Researcher: The target is a two-component system response regulator from Labrys okinawensis, possibly just one domain of it: MTSTQPLFVIAVIDDDRDVLGSLRFLLEAEDFKVRTYLSGAACLSQMASFAPDCFVIDYKMDEMDGLQLAQLLRERGQHGPVVLITGYPDDMIEHKAHRAGIQHVVLKPHIAESLVANVRAAIANKGFPNDIR

The starting design is a 91-residue minibinder: MNELIEKLEKLLRKAKEFDPEFAEEIEEAIQELEENPNDIKEVGKIVLELFFLAKYAEEKADEETQEEWEEIREEMKELLELMEERMRKKQ

Modelled complex:
């Protein structure tokens, strides 16, 4: 049995196309499958029949922030774990994320050092079945 | 690789004039690249980190430094494209 599990699918949402491309390469180099979305609206409209194993969401986006997107995803039945990316060293953002059920926050200056570890931790903590709501 | 470091050294000289903290991050990035010049994943991480630092700094820039940060962001965008092309060709 060479591998019985398909690659984990990571949804990445950021309104900067160059960031999306770079995050895709980073995650694909670690053997993830990646789907990218340039906006929260695009993510919400295209996600109906698809449940990624983890969401990587940029907090600051022009039309809606990443916490709003995470909430809307939950309301639409998407319960996969979320890793939030922020460039703001703001004590309140980690608190706000925790209140939203997001336990993984990655700060932008050091995103490449910690993103993959946080994605793996998020997937491992949720496992296959226990999607609490 | 020498091209990437040369571009970063130019960015370093610009940044020293108006943002010493970003300049320090570029110096650290150059050192890391010189220590691991053939690790394409690590190179990609380093360039991505600098891009995010520049993006964050641009968001906080005042009117006097906005044009300088915009120029740095555009140069970082070129570096990201170079890195992505190299990773694609590696595979």

Where does it sit?

Modeller: Its helices 3 and 4 lie against the target helix bearing D18, V19, S22, F25 and L26, reaching across to G87 and the stretch from K108 to E113. All structures here are computed, as is every verdict on whether binding rises, falls or holds.

Researcher: Take L48M/E49N/E81I. Binder L48 rests on target S22 and L26, E49 touches A112 near the like-charged E113, and E81 has no steady contact.

Modeller: Predicted binding is essentially unchanged, so the start remains our reference, the best design so far. The candidate's pose is too uncertain to reveal new contacts.

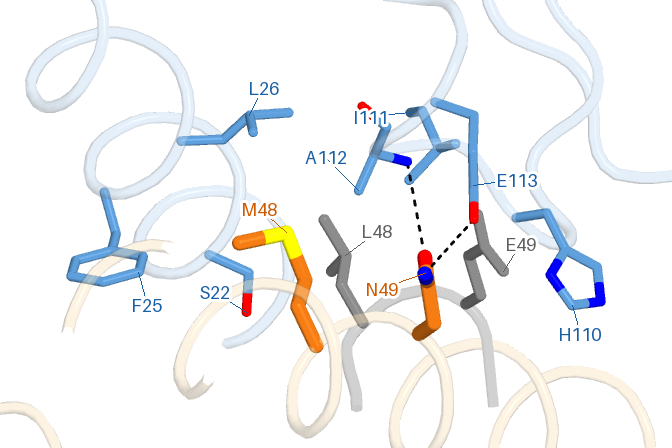
L48M and E49N near target S22, L26, A112 and E113, with old side chains gray, new ones orange and target residues blue. Dashes in these pictures mark polar contacts in a single prediction; the text counts only contacts that most of the models share.

Researcher: What about K41I/L48V/E49K/K77Y? Binder K41 hydrogen-bonds to the target's A29 backbone and pairs with E30, while K77 pairs with D18.

Modeller: It scores far above the start and becomes the reference. Binder I41 touches A29, V48 keeps S22 and L26, K49 forms a salt bridge with E113, and Y77 lies over D18 and G21. Binder L80 also gains S22 and F25. Replacing repulsion with attraction and covering more of the target helix could both help, though no substitution is isolated.

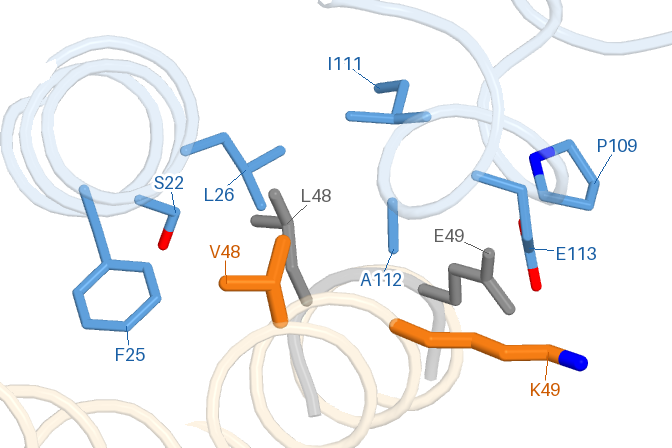
L48V and E49K beside target S22, L26, A112 and E113.

Researcher: Next is I41S/K49S/F51K/F52Y. Besides the contacts of I41 and K49, binder F51 covers target D18, V19 and S22, and F52 meets V19, S22, L23 and I111.

Modeller: Predicted binding is much weaker, and no reliable pose emerges. Burying a charge or a hydroxyl where those phenylalanines sat may be costly, but all four substitutions are suspects.

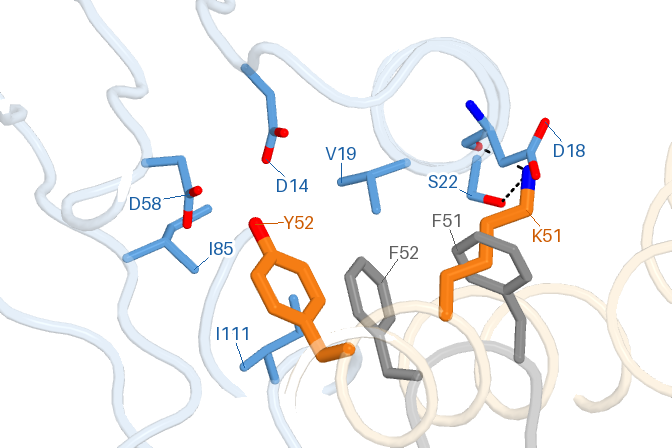
F52Y and F51K near target D18, V19, S22 and I111.

Researcher: And K45Y/Y77D/L80K/E84I? Binder K45 leans on target L26, Y77 on D18 and G21, L80 on S22 and F25, and E84 on F25.

Modeller: That scores below the reference. Y45 reaches L26 and A29 and hydrogen-bonds to E30, but D77 puts a negative charge beside target D18, K80 only grazes the surface, and I84 has no lasting contact. The losses along binder helix 4 probably outweigh any gain.

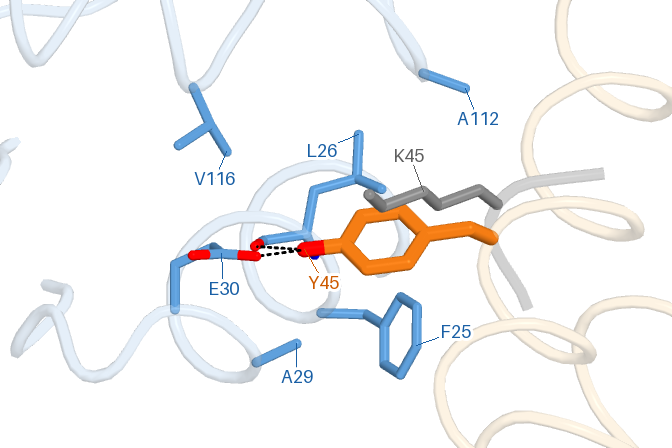
K45Y among target F25, L26, A29 and E30.

Researcher: How does K45F/K55R/L80Y fare? Binder K55 pairs with target D16 and touches V19, while K45 and L80 sit as before.

Modeller: Predicted binding is reduced. F45 contacts F25 and L26, and R55 keeps D16 but leaves V19. Y80 hydrogen-bonds to the G21 backbone, yet both it and binder E84 lose F25. Leucine may fit against that target ring better than the bulkier tyrosine.

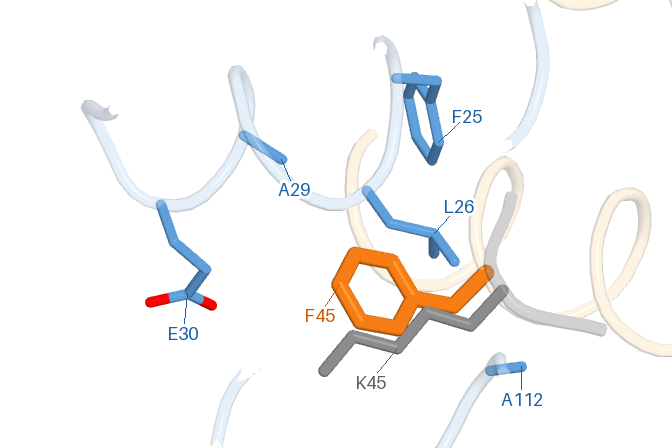
K45F beside target F25 and L26.

Researcher: Consider V48A/Y77F, at the valine on target S22 and L26 and the tyrosine on D18 and G21.

Modeller: Predicted binding is weaker. F77 retains both partners, whereas A48 keeps only L26. Alanine may be too short to fill the space, although the missing tyrosine hydroxyl could matter too.

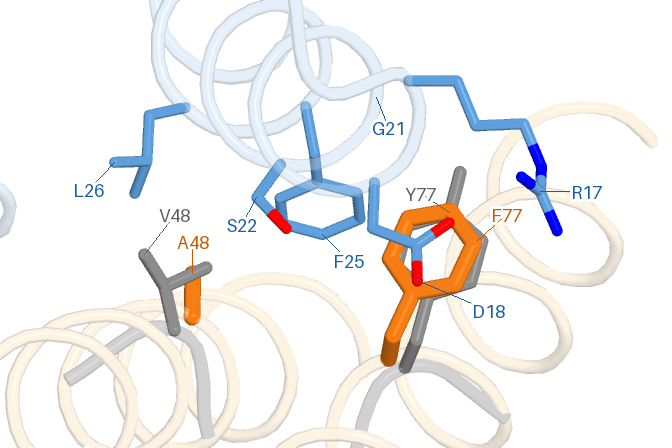
Y77F and V48A along target D18, G21, S22 and L26.

Researcher: What of G44D/F52M/L80H? Binder G44 skims target F25, F52 sits among V19, S22, L23 and I111, and L80 covers S22 and F25.

Modeller: The candidate scores far below the reference, without a dependable pose. Methionine may not replace the flat ring, and two more polar side chains near F25 could add to the trouble.

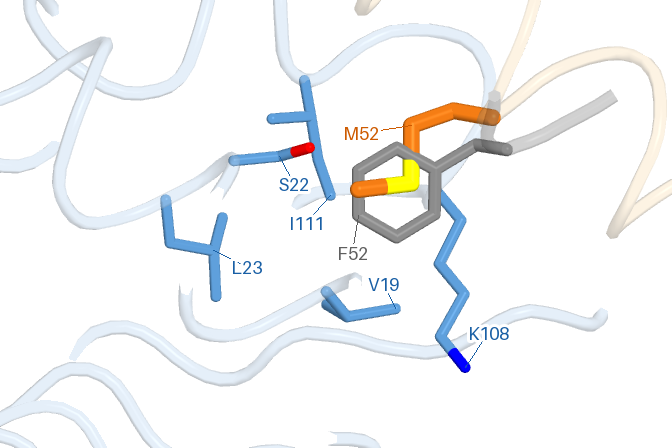
F52M near target V19, S22, L23 and I111.

Researcher: Then I41V/K49R/F51L/L80V. The old residues respectively touch target A29, E113, the D18/V19/S22 patch, and S22 with F25.

Modeller: Predicted binding is reduced. V41 still meets A29, but R49 forms no salt bridge, and L51 and V80 hardly reach the target. These replacements are chemically conservative, which suggests that size and shape matter as well as hydrophobicity.

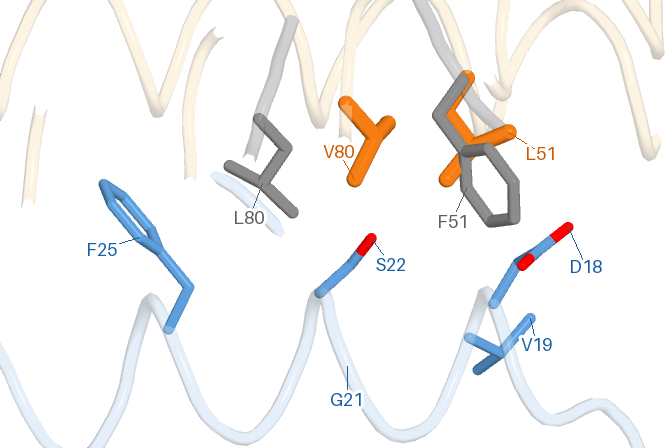
F51L and L80V facing target D18, V19, S22 and F25.

Researcher: And F52P/L80V, replacing the ring beside target L23 and I111 and the leucine on S22 and F25?

Modeller: Here predicted binding is far weaker, and the placement cannot be trusted. Proline removes the ring and tends to disrupt a helix. V80 also appeared in the previous, milder loss, so I suspect proline most.

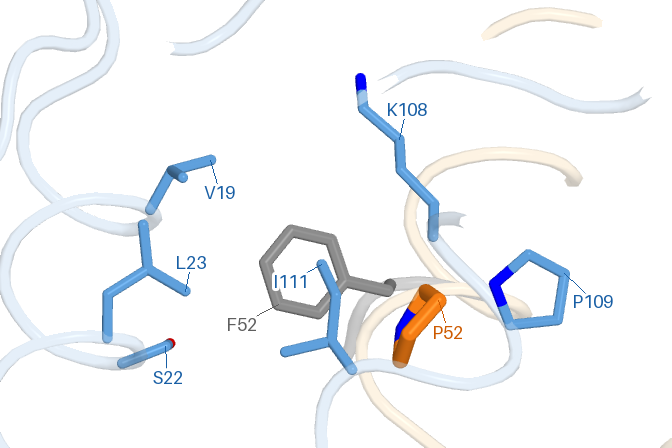
F52P laid onto the earlier design's pose, near target V19, L23 and I111.

Researcher: K49Y/L80S changes the lysine paired with target E113 and that same leucine. What happens?

Modeller: It scores below the reference. Y49 rests on A112 without the salt bridge, and S80 only brushes S22. Binder K45 and E84 also lose L26 and F25, so thinner coverage of the target's hydrophobic patch is a plausible cause.

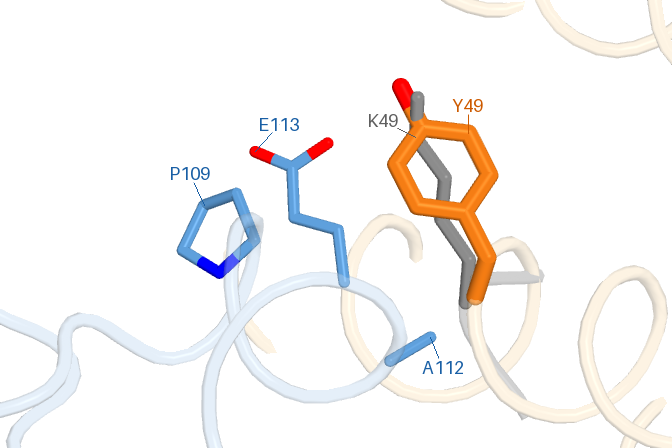
K49Y beside target P109, A112 and E113.

Researcher: How about V47I/K55E? Binder V47 has no regular target partner, and K55 touches V19 and pairs with D16.

Modeller: Predicted binding is improved, and both substitutions carry into the new reference. I47 still makes no steady contact. E55 forms a salt bridge with target K108, despite lying near the like-charged D16. Binder L53 and Y56 gain P109, while K49 lets go of E113. The new pairing and packing around K108 and P109 probably help, though I47 could act within the binder.

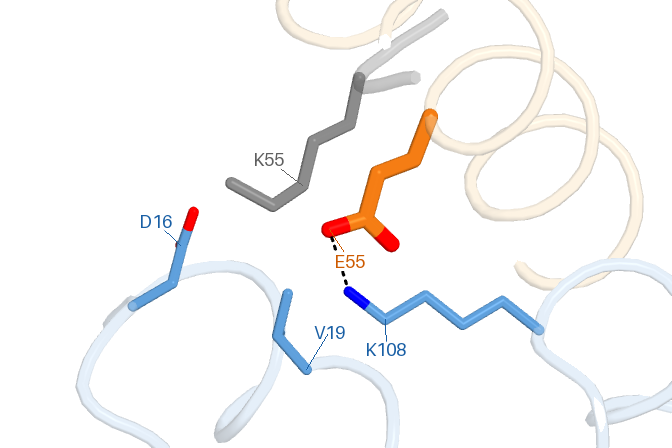
K55E among target D16, V19 and K108.

Researcher: Now Y56Q/L80Y/E84D. Binder Y56 lies on target G87 and P109, L80 on S22 and F25, and E84 touches F25 while pairing with R24.

Modeller: Predicted binding is sharply reduced. Q56 makes only glancing contacts, Y80 meets just G21, and the shorter D84 holds neither partner. Binder L53 also loses P109. The interface seems to loosen on both flanks.

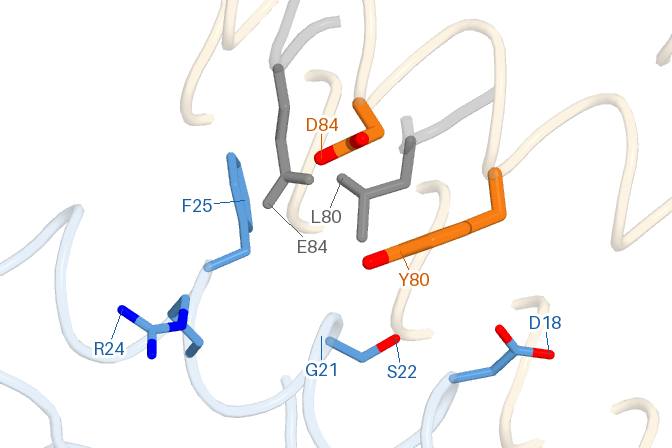
L80Y and E84D near target G21, S22, R24 and F25.

Researcher: What follows from I41M/E55S/Y56F/E59R? Binder I41 now just grazes target F25 and A29, E55 and E59 both pair with K108, and Y56 covers G87 and P109.

Modeller: It scores far below the reference. M41 remains marginal, S55 has no stable contact, F56 keeps only P109, and R59 turns to Y88. Removing both acidic partners of target K108 is a likely cause, perhaps compounded by losing G87.

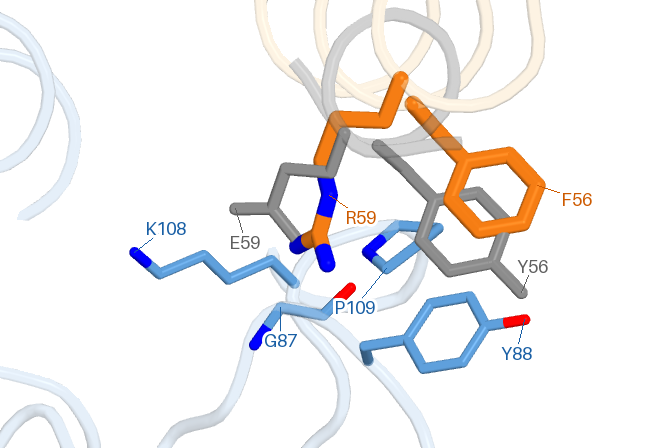
Y56F and E59R near target G87, Y88, K108 and P109.

Researcher: Take A29G/I41K/K60N/L82M. Binder A29, K60 and L82 have no consistent target contacts, and I41 has only those faint ones.

Modeller: Predicted binding is about unchanged, so the reference stays. K41 touches the target's A29, N60 skims G87 and Y88, and the other two remain off the interface. These positions appear tolerant, and isoleucine at 41 looks dispensable.

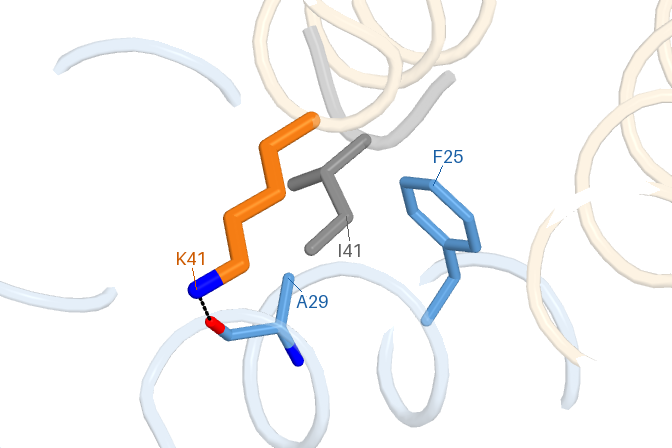
I41K beside target F25 and A29.

Researcher: And K45Y/K49E/L80F? Binder K45 touches target L26 and pairs with E30, K49 rests on A112, and L80 on S22 and F25.

Modeller: Predicted binding is much weaker. Y45 contacts F25 and L26, but swaps the E30 salt bridge for a hydrogen bond. E49 makes only faint contacts, including one with the acidic E113, and F80 loses F25. Poorer charge matching and a poorer fit at 80 may both contribute.

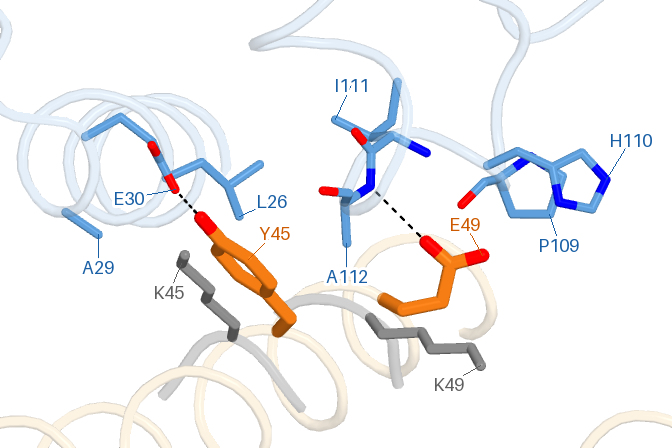
K45Y and K49E near target L26, E30, P109 and A112.

Researcher: What about E59I/M76I/E84M? Binder E59 pairs with target K108, M76 has no steady contact, and E84 pairs with R24 and touches F25.

Modeller: This scores above the reference and replaces it. I59 barely reaches G87 and K108, I76 stays off the interface, and M84 lies on F25. Binder R73 gains a salt bridge with D16. That pairing and methionine's nonpolar contact may offset the two lost salt bridges, but the credit cannot be divided.

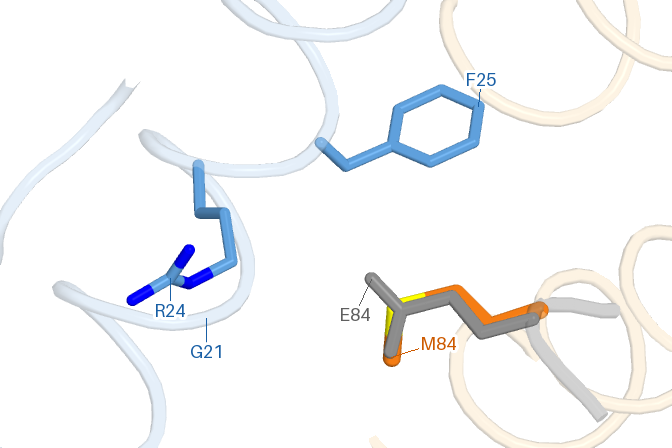
E84M near target G21, R24 and F25.

Researcher: Which design is best overall?

Modeller: That one, carrying K41I/V47I/L48V/E49K/K55E/E59I/M76I/K77Y/E84M. It scores far above the start and has a confidently modelled interface: MNELIEKLEKLLRKAKEFDPEFAEEIEEAIQELEENPNDIIEVGKIIVKLFFLAEYAEIKADEETQEEWEEIREEIYELLELMMERMRKKQ

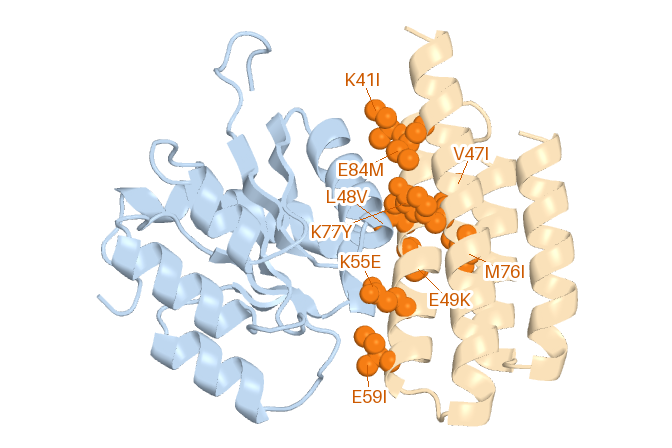
The final complex, with the target pale blue, the binder pale orange and side chains that differ from the start as orange spheres.

Researcher: So what does this target want from a binder?

Modeller: The predictions favor a closely fitted hydrophobic centre. Binder F51 and F52 cover target V19 and S22, with F52 reaching L23, K108 and I111. V48 meets S22 and L26, while L80 and M84 cover F25. Tyrosines suit binder 56, over G87 and P109, and 77, over D18 and G21, and L53 adds contact with P109.

Around that centre, they favor matching charges: binder K45 with target E30, E55 with K108, and R73 with D16. At binder 49, beside target A112 and E113, they favor lysine, even without a lasting salt bridge.

They argue against acids at binder 49 or 77, smaller side chains at 48 or 51, and leaving target K108 without an acidic partner. Every candidate replacing binder F52 or L80 scores lower too, with aromatic rings at 80 losing F25. Since substitutions always come in groups, these preferences remain inferences.